# Mutating a Minibinder Against ERVV2

The target is the ERVV2 protein from Oncorhynchus, of which the sequence shown may be a single domain.

Target sequence: MLSNLIPLTGSVRREVNMANSLEILANRTTESLELITAEMVAIQTVVMQNRLALDYLLSSQGGRCAVIGAECCTYIPDNSEEITDLIQKSGLRAQNIMITIQMF

Starting binder sequence: PESERERRIRERVEELQKEIYEQIDILIERHEKLIEELEEEGDSEEVREAIEFLKGLIEALEVFREIAKLGNLPILEDYHEHFSKMVN

Co-folded model of the target and the binder:
């Protein structure tokens, strides 16, 4: 309780209001990152299915690499691990913010 | 080559990132200054709790900066709106 720190409590009142806004933002960010991850997984799945189908259709031609050339192993960056880490950090921060607000 | 639409998106992302980083820096500096003022007040339990609260806010702001680096336009627009209000 910060009642004995009236000048200091007044100084952090704006920060408590900001903490409430940050909690909302952290929860919304977590939801957005989860949706982005799900979309990335779905896209990767379709891309891999299409590549397998293309490999099958082109097998009589020496395979996809023989037809496409050096670009046949085009890398699609997989940021899912980085995004998962950020989801965990954002969710943990939202929880810590809620606990901290309750201490005041 | 990059299409006109892709260029507009990239430029908007870069603009939002620069503004958001500046806004976060301003907020972090405000919290660091307040922590310094609290440290001059002494070492009571109340002061220690206030300092830990402010450190937690700084840590949250650092996470938002890392998320902004992802360059996701909807997230950046949301951040810019909210941080602009917090700075002002």

Every structure and every statement about binding below comes from computation, not from an experiment.

1. The first mutant carried E46D, a mutation in helix 2 of the binder that shortened an acidic side chain and kept its charge. Predicted binding was about unchanged, so the starting design remained the best design so far. E46 had only grazed target L5, and D46 only grazed target L8. With so little contact before or after, there was probably little to gain or lose.

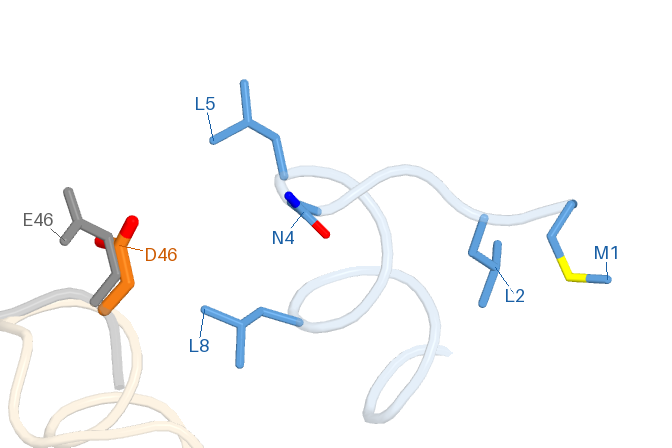
Close-up of E46D, with the old side chain in gray, the new one in orange and target residues including L5 and L8 in blue. These views use one predicted model apiece and draw its polar contacts as dashes; a bond that most other predictions lack is treated as absent in the text.

2. The next mutant combined F53L + L57F + E59Y, all in helix 2 of the binder. Predicted binding was far weaker, and the mutant was dropped. In the best design so far, F53 packed against target E15, V16, A19, T100 and F104, L57 lay against E15 and A19, and E59 formed a salt bridge with R93. The mutant's placement on the target was too uncertain for its new contacts to be read. Tyrosine cannot replace the charge of E59, which may have contributed, but the three mutations were not separated.

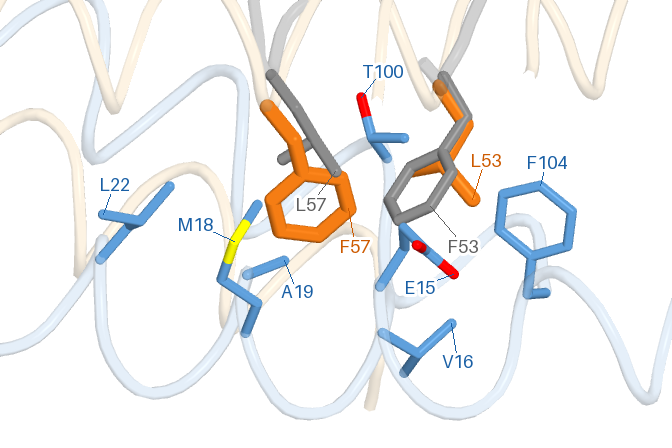
Close-up of F53L and L57F, with the mutant laid onto the earlier design's pose near target E15, A19 and F104.

3. F53L came up again in F53L + F64I + F83A, which touched helix 2 at positions 53 and 64 and helix 3 at 83. This mutant, too, had far weaker predicted binding and was not kept. Before the change, F64 packed on target L22, L25 and A26, and F83 on L22 and L25, while F53 made the contacts already described. No reliable pose came out for the mutant. All three mutations removed an aromatic ring, so lost hydrophobic surface is a plausible cause, though the trio cannot show which loss mattered most.

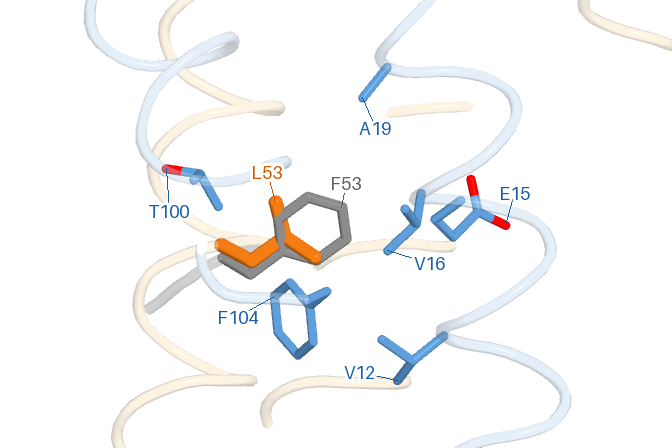
Close-up of F53L beside target E15, V16, A19, T100 and F104.

4. H82E, in helix 3 of the binder, replaced a histidine with an acidic residue. Predicted binding was stronger, and E82 was carried forward in the new best design so far. H82 had packed on target L25 and hydrogen-bonded to R28. E82 kept the L25 contact and formed a salt bridge with R28. A full negative charge facing the positive arginine is the likely reason for the gain, which came even though E59 no longer packed on R93.

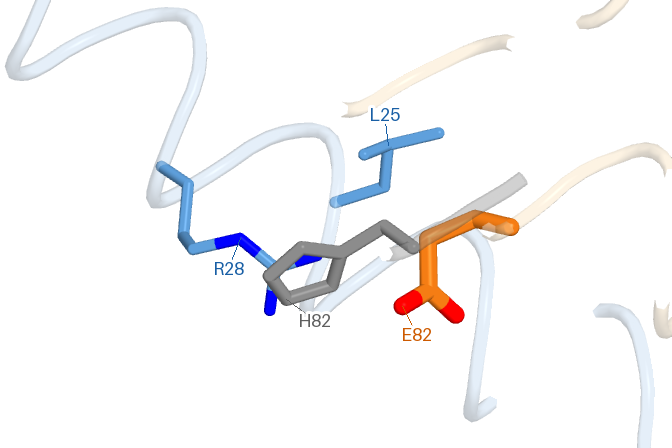
Close-up of H82E beside target L25 and R28.

5. E46D + E82L paired the earlier helix 2 mutation with a hydrophobic replacement in helix 3. Predicted binding was weaker, so E46 and E82 both stayed. L82 packed on target S21 and L25, but the salt bridge from E82 to R28 was gone. D46 now packed on L5, and the binder's L27 lost its contact with M18. The missing charge pair probably accounts for at least part of the drop, since leucine cannot pair with arginine.

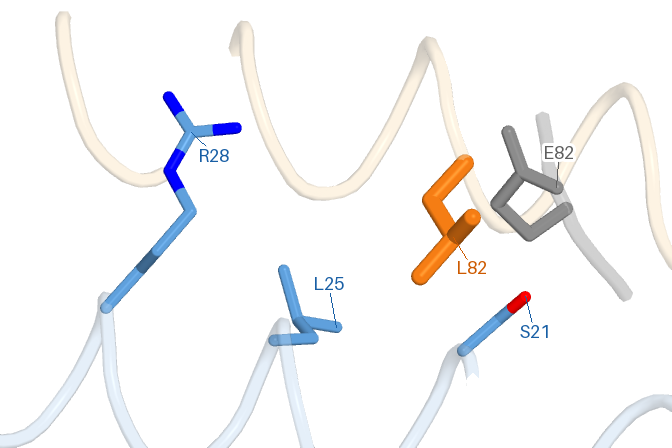
Close-up of E82L beside target S21, L25 and R28.

6. A60Y placed a large aromatic side chain in helix 2, where the small A60 had no lasting contact with the target. Predicted binding was about the same, and A60 was retained. Y60 reached target L22, A26, S90, R93, A94 and I97, and the neighboring F53 and L57 also gained contacts, both of them touching I97. The contacts alone do not explain why so much added packing brought no predicted benefit.

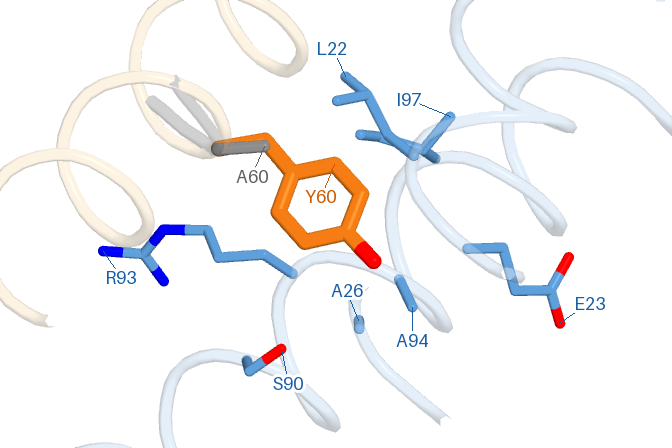
Close-up of A60Y, with the old binder laid onto the new pose near target L22, R93 and I97.

7. F53W exchanged one aromatic residue for a larger one in helix 2. Predicted binding was weaker, and F53 stayed in place. F53 had packed on target E15, V16 and A19. W53 still touched E15 and V16 and added T100 and F104, but it lost A19. The larger side chain may simply have fitted this site less well, although the contact changes do not settle the matter.

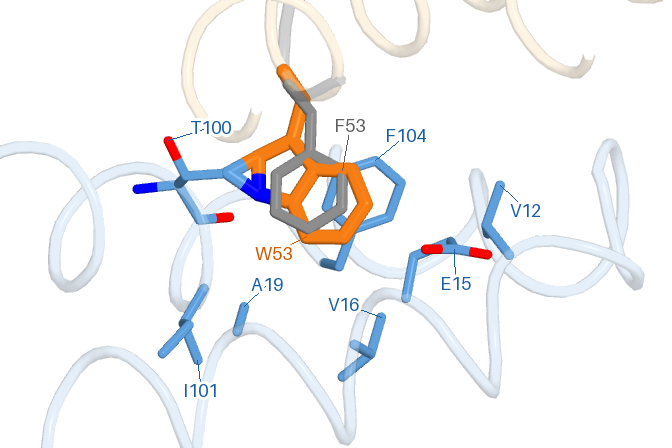
Close-up of F53W, with the old binder laid onto the new pose near target E15, A19, T100 and F104.

8. With I75Y, a compact hydrophobic residue in helix 3 gave way to a much larger one bearing a hydroxyl group. Predicted binding was far weaker, and the mutant was rejected. I75 had packed on target S32. For Y75 the predicted pose was too unsure to reveal what replaced that contact. Since this was the only mutation, the drop belongs to it, and the added size is a likely cause.

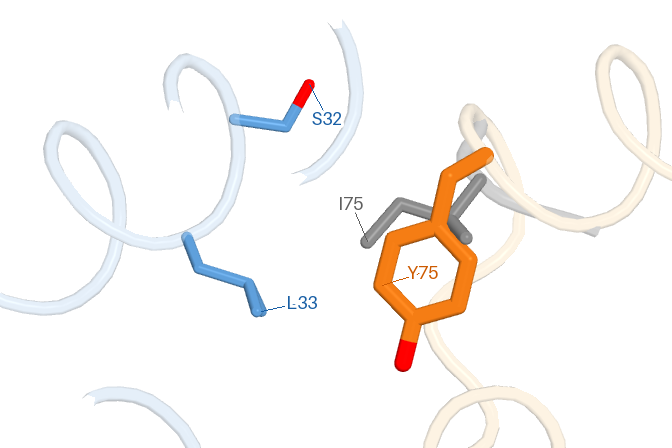
Close-up of I75Y, with the mutant laid onto the earlier design's pose near target S32 and L33.

9. L61M + V63F altered two hydrophobic residues in helix 2. Predicted binding was about unchanged, and neither mutation was adopted. L61 had packed on target L22, whereas M61 packed on M18. V63 had no steady contact, and F63 gained K89, S90 and R93. Elsewhere, L27 lost M18 and Y79 lost its packing on T29. These losses may have offset the new contacts.

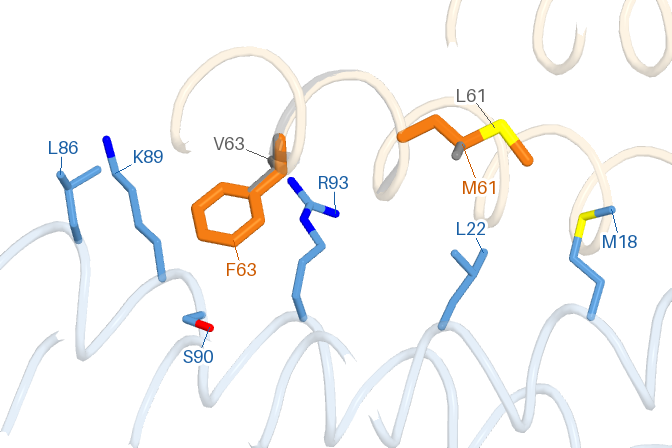
Close-up of L61M and V63F, with the old binder laid onto the new pose near target M18, L22, K89 and R93.

10. L57Q + A60L + E82N changed two positions in helix 2 and one in helix 3. The combination left predicted binding about the same, and the best design so far stood. Q57 hydrogen-bonded to the backbone of target E15 and packed on E15, L22 and I97, giving up M18 and A19. L60 gained L22, S90, R93, A94 and I97. N82 kept L25 but lost the salt bridge with R28, as expected for an uncharged side chain. Gains and losses may have balanced, but their separate effects are unknown.

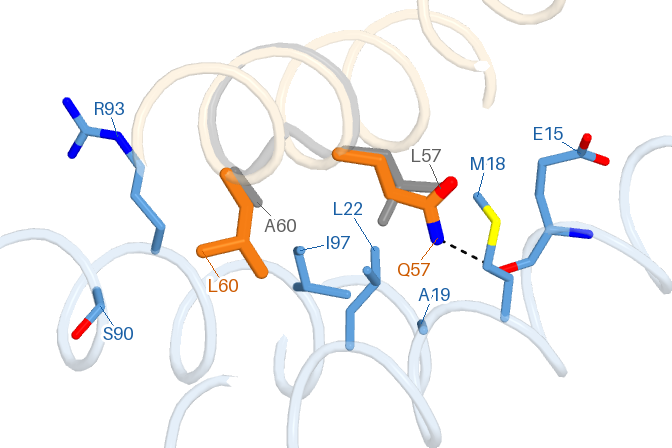
Close-up of L57Q and A60L, with the old binder laid onto the new pose near target E15, L22, R93 and I97.

11. L38F enlarged a hydrophobic residue in helix 1 of the binder. Predicted binding was about the same, and L38 was kept. L38 had packed on target L8, while F38 packed on V12 instead. One hydrophobic contact replaced another, which may be why the prediction hardly moved.

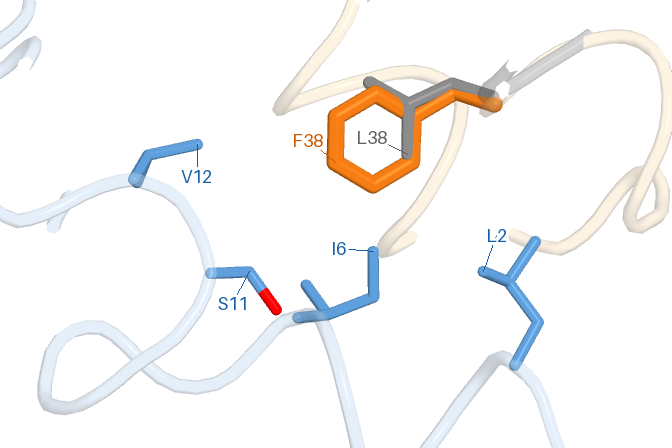
Close-up of L38F, with the old binder laid onto the new pose near target I6, S11 and V12.

12. G56N + A60T gave polar side chains to two helix 2 positions that had no steady contact with the target. Predicted binding was stronger, and both mutations entered the new best design so far. N56 hydrogen-bonded to target R93 and T100 and to the backbone of N96, and T60 packed on R93 and I97. L61 lost L22, and Y79 lost its packing on T29. The new hydrogen bonds are a reasonable explanation, since glycine has no side chain to offer them, but the effect of T60 was not isolated.

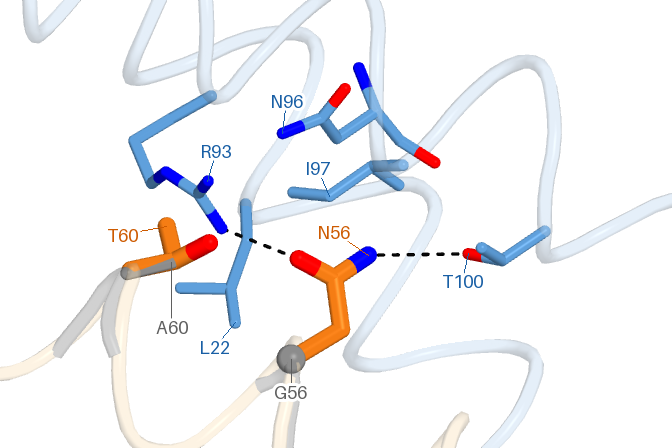
Close-up of G56N and A60T, with the old binder laid onto the new pose near target R93, N96, I97 and T100.

13. E41D + E59R joined a conservative mutation in helix 1 to a charge reversal in helix 2. Predicted binding was weaker, and neither mutation was kept. Position 41 had no steady target contact before or after. E59 had formed a salt bridge with target R93, while R59 packed on R93 with two positive charges close together. That repulsion is the likeliest cause, although H31 also lost its hydrogen bond to E15.

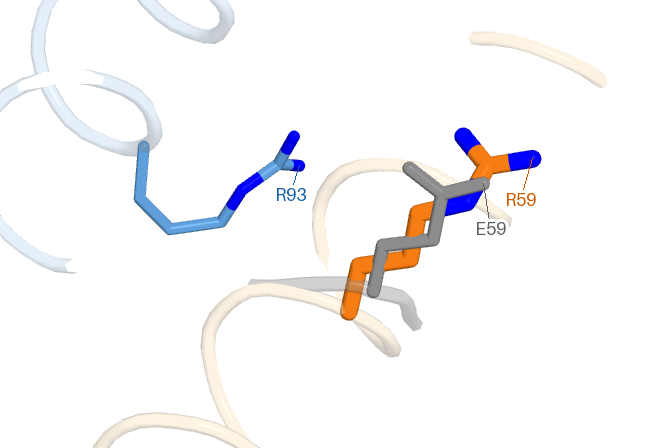
Close-up of E59R beside target R93.

14. E49L + F53W changed two helix 2 positions, bringing tryptophan back to position 53. Predicted binding was weaker, and the mutant was set aside. E49 had only grazed target M103 and F104, and L49 packed on M103. W53 contacted E15, V16, T100 and F104 and hydrogen-bonded to T100, but lost A19. Meanwhile N56 lost its hydrogen bonds to R93 and T100, a plausible reason for the drop.

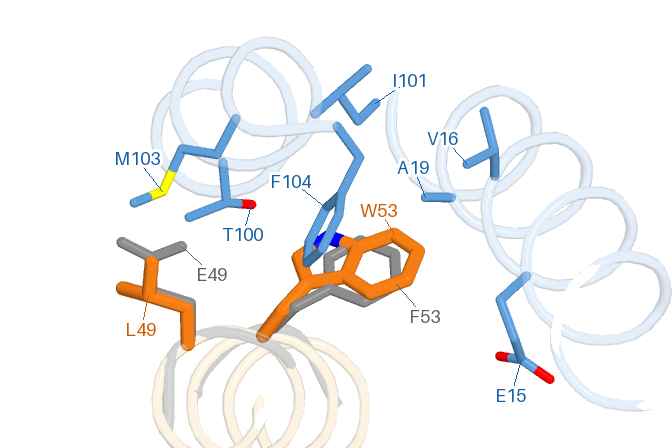
Close-up of E49L and F53W beside target E15, A19, T100, M103 and F104.

15. L70Y + E82A altered one residue in helix 2 and one in helix 3. Predicted binding was weaker, so L70 and E82 remained. Y70 kept target L86 and added N79 and E82 of the target. A82 still packed on L25 but could not maintain the binder's salt bridge with R28. Losing that charge pair probably hurt, though L70Y was not tested separately and H31 again lost its hydrogen bond to E15.

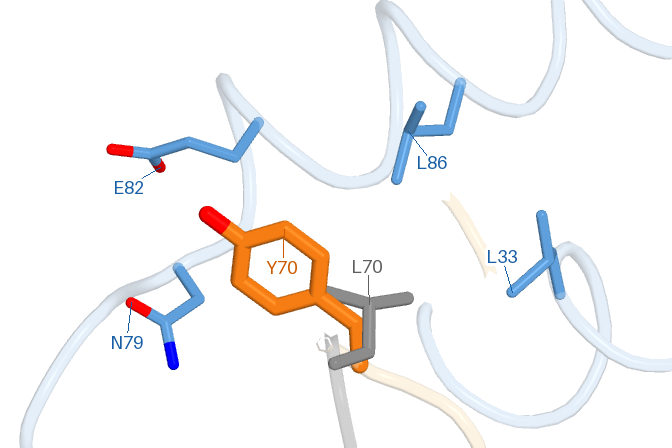
Close-up of L70Y beside target L33, N79, E82 and L86.

16. L61M + E66Q made two modest changes in helix 2. Predicted binding was about unchanged, and neither mutation was carried forward. L61 and M61 both made only slight contact with target L22. E66 had a salt bridge with K89, which Q66 replaced with a hydrogen bond. Keeping a polar partner for K89 may have limited the cost of losing the charge.

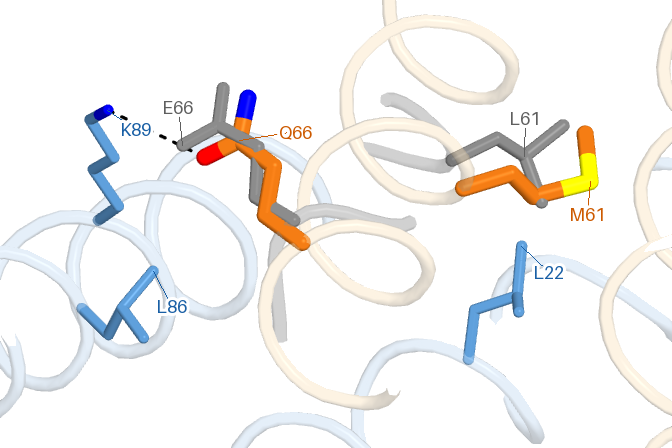
Close-up of L61M and E66Q beside target L22, L86 and K89.

17. E49Q + F53L + L57I changed three helix 2 residues together. Predicted binding was stronger, and all three mutations were adopted. Q49 packed on target M103 and F104, which E49 had only grazed. L53 touched E15, V16, T100 and F104, giving up A19, while I57 packed on E15, A19 and L22 and lost I97. E59 regained packing on R93, but L27 lost M18. Fuller contact with nonpolar M103 and F104 may have helped, yet no single mutation can claim the gain.

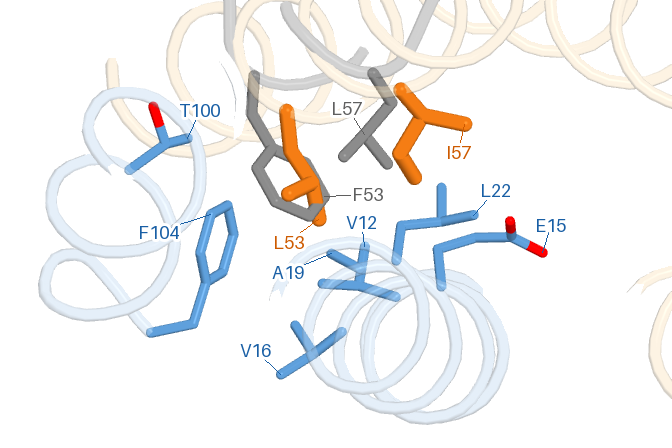
Close-up of F53L and L57I beside target E15, V16, A19, L22, T100 and F104.

This last mutant was the best overall, with far stronger predicted binding than the starting design. It carries E49Q, F53L, G56N, L57I, A60T and H82E.

Final binder sequence: PESERERRIRERVEELQKEIYEQIDILIERHEKLIEELEEEGDSEEVRQAIELLKNIIETLEVFREIAKLGNLPILEDYHEEFSKMVN

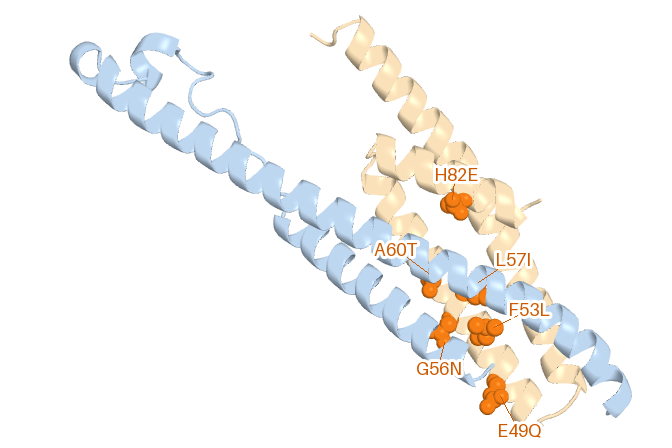
The whole final complex, with the target in pale blue, the binder in pale orange and the side chains that differ from the start as orange spheres.

What does this target want from a binder? The predictions favor acidic side chains opposite its arginines. At position 82, glutamate paired with R28 outperformed histidine, and the mutants with leucine or alanine there were weaker, though each carried a second mutation. Asparagine appeared only in a neutral combination. At 59, glutamate suits R93, and arginine is best avoided.

Helix 2 also needs a well-matched nonpolar surface. Leucine at 53 and isoleucine at 57 belong to the best design, alongside glutamine at 49, but their separate effects are unknown. Leucine at 53 also appeared in two much weaker combinations, so its value may depend on its neighbors. Tryptophan there was unfavorable both alone and with E49L. Asparagine at 56 and threonine at 60 are favored as a pair, while tyrosine at 60 added contacts without a predicted gain.

In helix 3, position 75 favors isoleucine over bulky tyrosine. F64 and F83 pack on the target's leucines and are sensible to keep, although they were changed only together with F53. Positions 38 and 46 tolerated the single mutations tried, and the paired changes at 61 and 66 were neutral. The broader lesson is to match charge and size to each site, because more contact did not always mean stronger predicted binding.